An arginine on a helix of the flagellar protein FliT from Larsenimonas stood out at the site studied here, a long, positively charged side chain among mostly small or nonpolar neighbours. The site also took in the loop after that helix and the target's N-terminal tail, and the binder was a 113-residue nanobody. Structures and outcomes alike were computed, so every verdict rested on a prediction rather than an assay.

Target sequence: MNANVTPRACYQALHKTTEALLSAAREGRFEELTERQQAYQRAFDRVAAIDTALGEADKQFEGKDELIRDVLAMNSELTRLIKEARTSLDKDTAGQQRTDKARLAYLSQSS

Starting nanobody: DVQLVESGGGLVQPGGSLRLSCAASESFIPGNNMAWYRQGPGEQRELVAVILPSGEALYADSVKGRFTISRDNAKNMVYLLMSNLRPEDTAVYYCNRSNRDPWGQGTQVTVSS

Predicted complex (target, then binder):
Amino acid sequence: MNANVTPRACYQALHKTTEALLSAAREGRFEELTERQQAYQRAFDRVAAIDTALGEADKQFEGKDELIRDVLAMNSELTRLIKEARTSLDKDTAGQQRTDKARLAYLSQSS
Amino acid sequence: DVQLVESGGGLVQPGGSLRLSCAASESFIPGNNMAWYRQGPGEQRELVAVILPSGEALYADSVKGRFTISRDNAKNMVYLLMSNLRPEDTAVYYCNRSNRDPWGQGTQVTVSS
């Protein structure tokens, strides 16, 4: 409930949850997508909150841009895989991933 | 266009409690992340706590376990319940949804014996 507020930890959790979601999609483990999408969304919401709440100097950390680029690349691949799979989750998951890509691009640009 | 009004500050003894309130015009609070900041004498404004629309809260280490951020979206209000106050908590407290303009006047909290 009361988590420590560091931008690095929040971004690392976003990266990890994105990886887990992509891994499930790549390996055809579609029964896991709903739970993993929810974990991803919670991590994304925390990143967005902390990034907008902190000043420019305080929200920067070494490797942030590379981490964001990695997440964007994984989201692009995930969108492609979900669209191809045509599961009951693909529209909701793919739509959310496209929206999150726009948000991440904005956050990266405003830094 | 947007007004932020912080209230509930005051003079309190160490170990005491206060509840700060943040009122905002329009739909500034519902659906948005909200945060409390504080600025001590000669210091930069620092993040104290963040509350997400889901109700999940994030806290600075210095206040973790002592402060509770909460929201009431129907009343367009955000609160900061401060417990076990220490002299180092003395500051002007501000609410906002981001570390950018606009800012309210803040509310002064002074913890002193």
């Amino acid at each position: 409930m009361n988590a420590n507020v560091t931008p690095r930890a929040c971004y690392q959790a976003l990266h990890k949850t994105t990886e887990a979601l992509l891994s499930a999609a790549r390996e055809g483990r579609f029964e896991e997508l709903t739970e993993r999408q929810q974990a991803y969304q919670r991590a994304f919401d925390r990143v967005a909150a902390i990034d907008t709440a902190l000043g420019e100097a305080d929200k920067q950390f070494e490797g942030k841009d590379e981490l964001i680029r990695d997440v964007l690349a994984m989201n692009s691949e995930l969108t492609r895989l979900i669209k191809e799979a045509r599961t009951s989750l693909d529209k909701d998951t793919a739509g959310q991933q496209r929206t999150d890509k726009a948000r991440l691009a904005y956050l990266s640009q405003s830094s | 266009d947007v007004q932020l009004v912080e209230s509930g500050g005051g003079l309190v003894q160490p170990g005491g409690s206060l509840r700060l309130s943040c009122a905002a015009s329009e739909s500034f609070i519902p659906g948005n992340n909200m945060a409390w900041y504080r600025q001590g004498p000669g210091e930069q404004r620092e993040l104290v706590a963040v509350i997400l629309p889901s109700g999940e809260a994030l806290y600075a280490d210095s206040v973790k376990g002592r402060f509770t951020i909460s929201r009431d979206n129907a009343k367009n209000m955000v609160y900061l319940l401060m417990s076990n106050l220490r002299p180092e908590d003395t500051a002007v407290y501000y609410c906002n949804r981001s570390n950018r303009d606009p800012w309210g006047q803040g509310t002064q909290v002074t913890v002193s014996s």

Residues were numbered sequentially along each chain, without an antibody numbering scheme. Each step was made on the running best, initially the starting nanobody, and compared with it.

The first step combined Y59->L in CDR2 with S98->R in CDR3. Y59 had rested against target N2, and S98 had only grazed target T52. The predicted outcome for engagement of the target was essentially no change, and neither substitution was kept. L59 still met N2 and made backbone hydrogen bonds with target A3 and V5, while R98 lay against T52. However, binder framework residue K64 lost its hydrogen bond and packing with N2, so gains and losses may have cancelled.

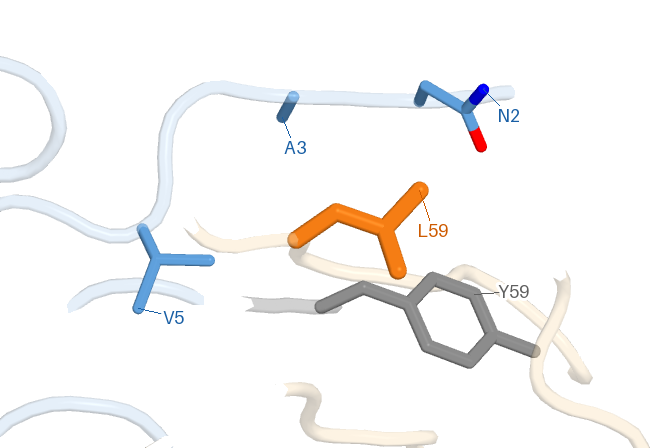
Y59->L beside target N2, A3 and V5, with the old side chain in gray, the new one in orange and target residues in blue, as in all close-ups. Only one of the repeated predictions is pictured each time, with dashes for its possible hydrogen bonds; the text goes by what most predictions agree on, which may be fewer bonds.

The next step paired L52->F with Y59->Q, both in CDR2. L52 had sat against D45, R46 (the arginine) and A49 on the target helix, and Y59 against target N2. Predicted binding was far worse than that of the running best. The variant had no reliable placement on the target, and the loss could not be assigned to either substitution.

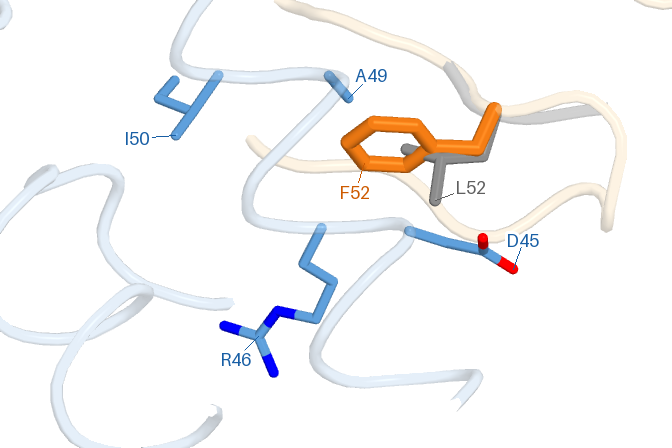
L52->F overlaid on the earlier pose, with target D45, R46, A49 and I50.

V50->E, A57->D and Y59->P were then introduced together in CDR2. V50 had lightly brushed target A49 and A53, A57 had skirted target M1 to A3, and Y59 had contacted N2. Versus the running best, this variant was predicted to be much the weaker binder. No dependable pose emerged. A carboxylate near the target's alanines would be hard to solvate, and proline lacks the amide hydrogen needed for backbone pairing, so either could have contributed.

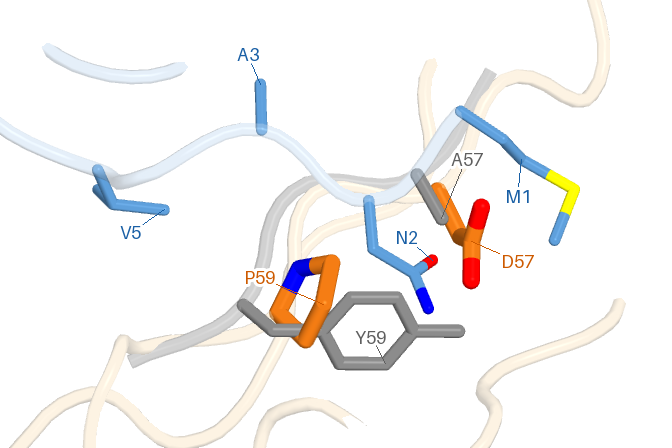
Y59->P and A57->D overlaid on the earlier pose, with target M1, N2, A3 and V5.

The fourth step was N99->H in CDR3, where the asparagine had leaned on target L54. Grafting it onto the running best improved the modelled grip on the target, and it was carried forward. H99 covered both L54 and G55, and its backbone formed a hydrogen bond with that of target T52. The imidazole ring probably offered the loop a broader surface while remaining polar, settling the main chain close to the end of the helix.

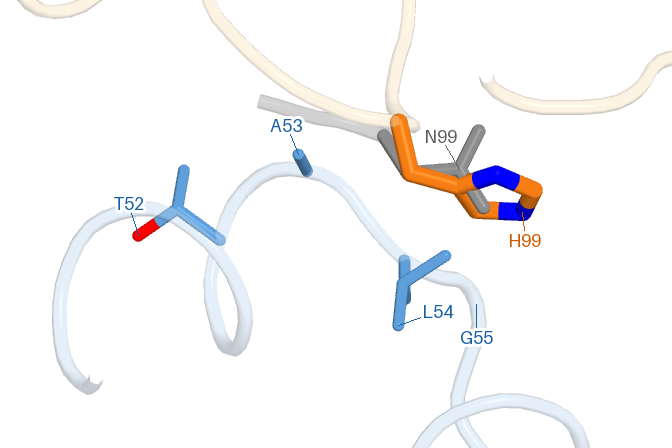
N99->H beside target T52, A53, L54 and G55.

L58->Y in CDR2 was next combined with H99->Y. L58 had nestled between target A3 and V5 of the tail and R46 and I50 of the helix, while H99 had held T52, L54 and G55. The computed outcome was a large loss, with no trustworthy pose. Both replacements were bulkier and might have crowded their surroundings, but their effects were not separated.

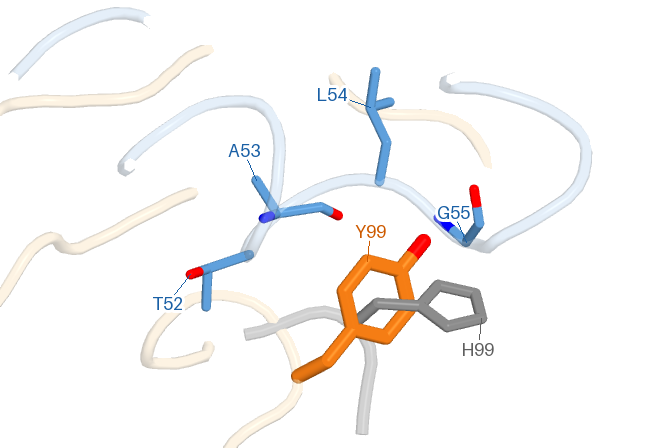
H99->Y overlaid on the earlier pose, with target T52 to G55.

The sixth step made Y59->F and S98->R. In the running best, Y59 had a backbone hydrogen bond with target V5, and S98 only skimmed target T52. Binding was predicted to be better than that of the running best, and both substitutions were kept. F59 rested on target N2 and paired its backbone with A3 as well as V5, whereas R98 remained in marginal contact with T52. The visible change thus lay in a strand-like pairing with the tail, although neither substitution was tested alone.

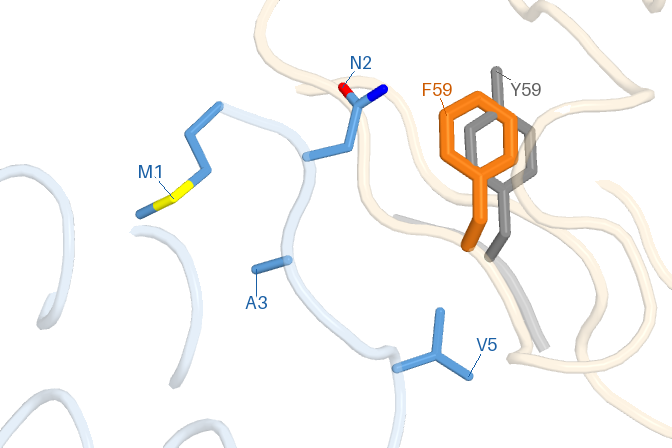
Y59->F beside target M1, N2, A3 and V5.

L52->F was then tested by itself, replacing the leucine that lay on target D45, R46 and A49. Versus the running best, this variant was probably a far weaker binder. The complex could not be modelled with confidence. This substitution sufficed for a large loss, which suggested that a rigid ring could not fit the helix surface as the smaller, branched leucine did.

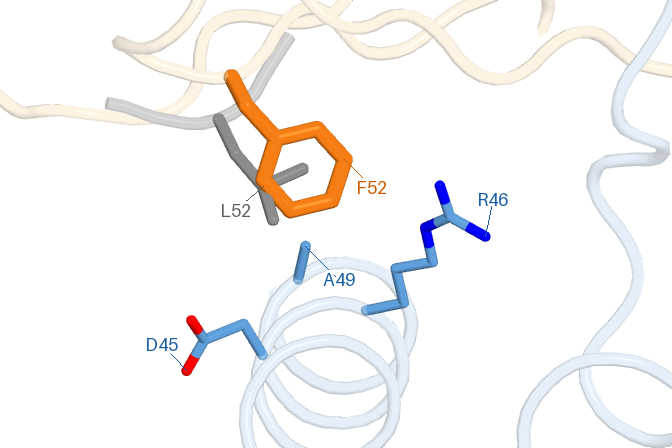
L52->F beside target D45, R46 and A49.

The eighth step, H99->M, replaced the histidine that contacted target L54 and G55 and shared a backbone hydrogen bond with T52. Grafting it onto the running best greatly loosened the predicted grip, leaving no credible pose. Asparagine and histidine had both supported binding in the models, so a compact polar side chain may have suited this spot better than a flexible nonpolar one.

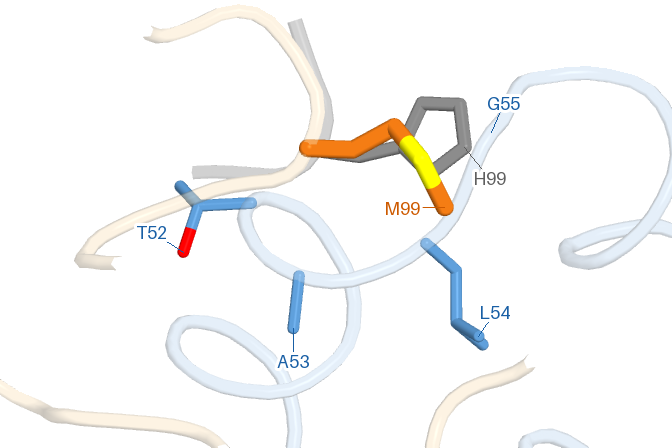
H99->M beside target T52 to G55.

P30->R in CDR1 was next joined with P53->I and E56->D in CDR2. Neither proline had touched the target consistently, whereas E56 had lain against target R46 and formed a salt bridge with it. The predicted outcome for engagement was an improvement, and all three were carried forward. D56 kept the salt bridge without the packing, R30 and I53 made no lasting contact, and binder L58 and K64 gained contact with target N4. The shorter acid or the removal of prolines may have let the binder settle closer to the tail, but no single substitution could be credited.

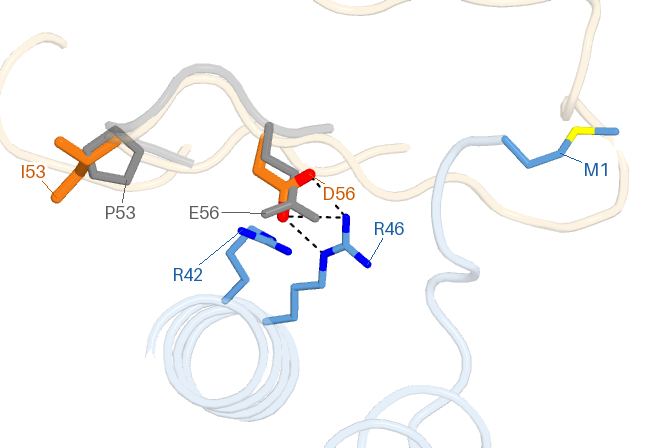
E56->D and P53->I, with target M1, R42 and R46.

The tenth step combined L58->F, R98->S and H99->K. L58 had touched target A3, N4, V5, R46 and I50. R98 by then rested on target T52, and H99 held T52, L54 and G55. Expected binding was far below that of the running best, and no convincing pose was found. Serine at binder position 98 had been tolerated earlier, which made the ring at 58 or the lysine at 99 the likelier cause.

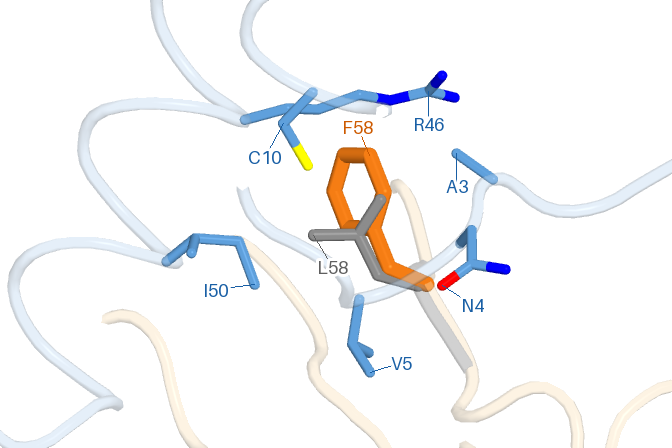
L58->F overlaid on the earlier pose, with target A3, N4, V5, C10, R46 and I50.

R97->F then altered a CDR3 residue that had only glanced off target T52. Versus the running best, the variant was predicted to bind much more weakly. F97 was just as peripheral, yet binder H99 lost its backbone hydrogen bond with T52, and binder K64 lost its hydrogen bond to target N2 and its contact with N4. Direct contacts did not explain this, and the arginine may have helped to shape CDR3.

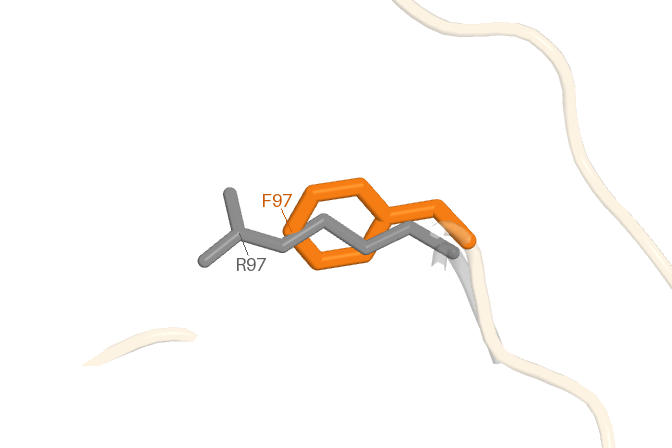
R97->F, with no target residue near enough to be drawn.

The twelfth step was L52->W, at the leucine facing target D45, R46 and A49. Grafting it onto the running best sharply weakened the modelled grip, and the binder had no reliable placement. As with phenylalanine, the likely reason was too much rigid bulk against the helix.

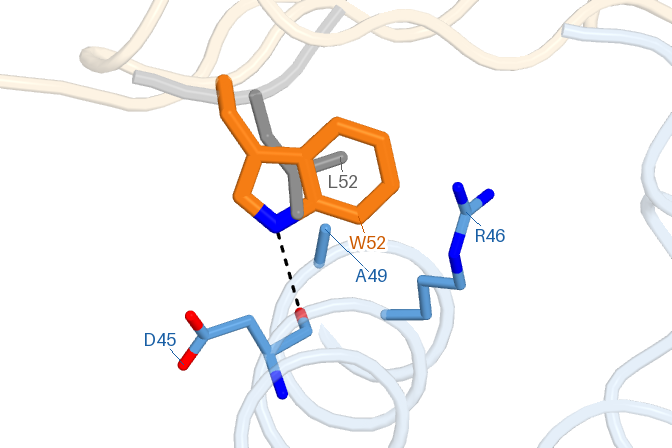
L52->W beside target D45, R46 and A49.

L52->F was next paired with D56->G. L52 had covered target D45, R46 and A49, and D56 had supplied the salt bridge to R46. The computed outcome was a large loss, without a dependable pose. Glycine removed the charge and did not rescue the phenylalanine, but because L52->F was already damaging alone, the step could not reveal what the salt bridge was worth.

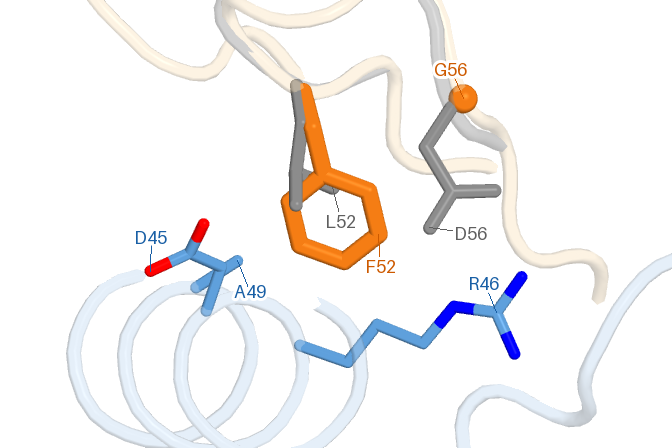
L52->F and D56->G overlaid on the earlier pose, with target D45, R46 and A49.

The fourteenth step made L58->Y and F59->Y. L58 had bridged the target's tail and helix, while F59 had touched target N2 and paired with the backbone of A3 and V5. Predicted binding was much worse than that of the running best. Y58 retained only R46, and Y59 merely brushed N4 and V5. Binder V50 gained contact with target I50, but binder L52 and D56 lost their packing and salt bridge, respectively, with R46. Since earlier designs had tolerated Y59, the larger residue at 58 had probably pushed the surfaces out of register.

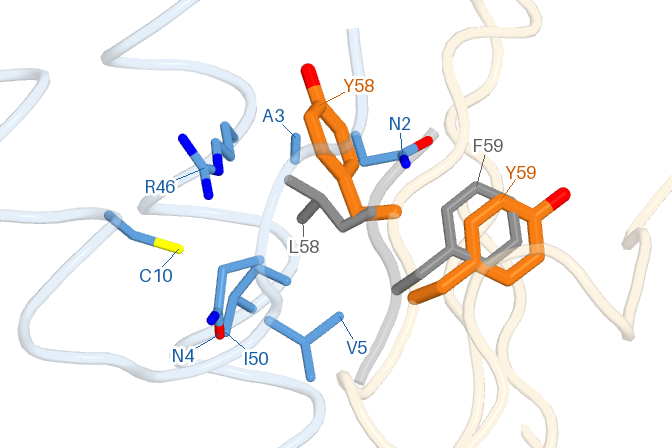
L58->Y and F59->Y beside target N2 to V5, C10, R46 and I50.

V50->T, D56->N and R98->Y were then made together. V50 had lightly touched target V5, A49, I50 and A53, D56 had paired with target R46, and R98 had lain on target T52. Versus the running best, this variant was probably a far poorer binder. It adopted a different pose, with T50 on target L72, Y98 on L72, A73 and S76, and N56 hydrogen bonded to Q41 and resting on F44. Losing the charge opposite R46 may have helped to release the original site, though the substitutions were not separated.

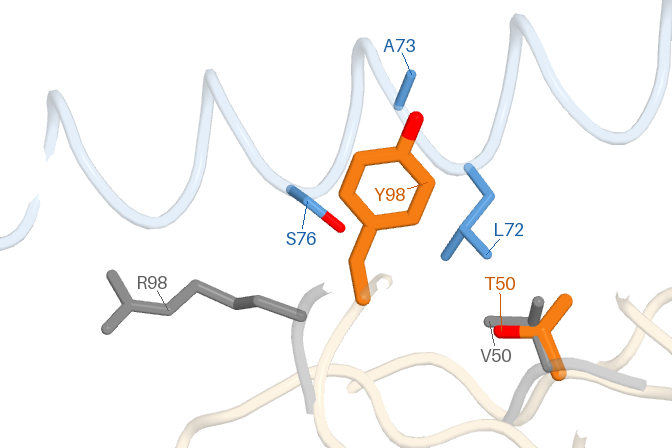
R98->Y and V50->T, with the old binder overlaid on the new pose beside target L72, A73 and S76.

The sixteenth step, R98->L, replaced the arginine resting on target T52. Grafting it onto the running best loosened the predicted grip severely, and no credible pose remained. The modest contact with T52 did not explain so large a loss. Serine and arginine had both been tolerated, so this position may have needed a polar side chain.

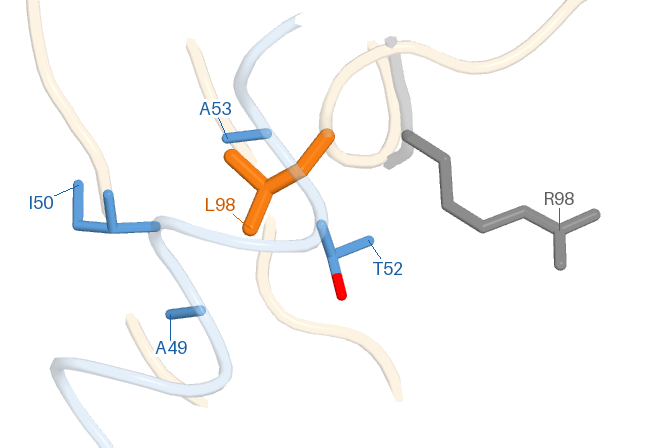
R98->L overlaid on the earlier pose, with target A49, I50, T52 and A53.

The best design overall came from the ninth step and carried P30->R, P53->I, E56->D, Y59->F, S98->R and N99->H. It was predicted to bind far better than the starting nanobody, with moderate confidence in the modelled interface.

Final nanobody: DVQLVESGGGLVQPGGSLRLSCAASESFIRGNNMAWYRQGPGEQRELVAVILISGDALFADSVKGRFTISRDNAKNMVYLLMSNLRPEDTAVYYCNRRHRDPWGQGTQVTVSS

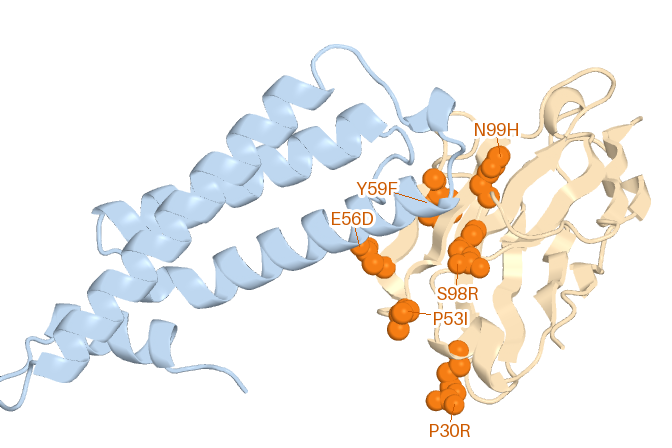
The whole final complex, with the target in pale blue, the binder in pale orange and side chains differing from the start as orange spheres.

The predictions favored a binder that held the target's helix, tail and loop together. On the helix, they favored leucine at binder position 52, an acid at 56 opposite target R46, and leucine at 58 reaching across to the tail. Along the tail, the preferred design used F59 for backbone pairing with target A3 and V5, supported by framework D61 and K64 hydrogen bonding to target N4 and N2. At the helix end and loop, histidine was favored at binder position 99 and a polar residue at 98, with R97 retained, while framework Y37 bonded to the backbone of target A53 and framework L47 covered target V5, A53 and L54. The models argued against aromatic rings at binder position 52 and, less directly, at 58, and against the nonpolar replacements tried at 97, 98 and 99.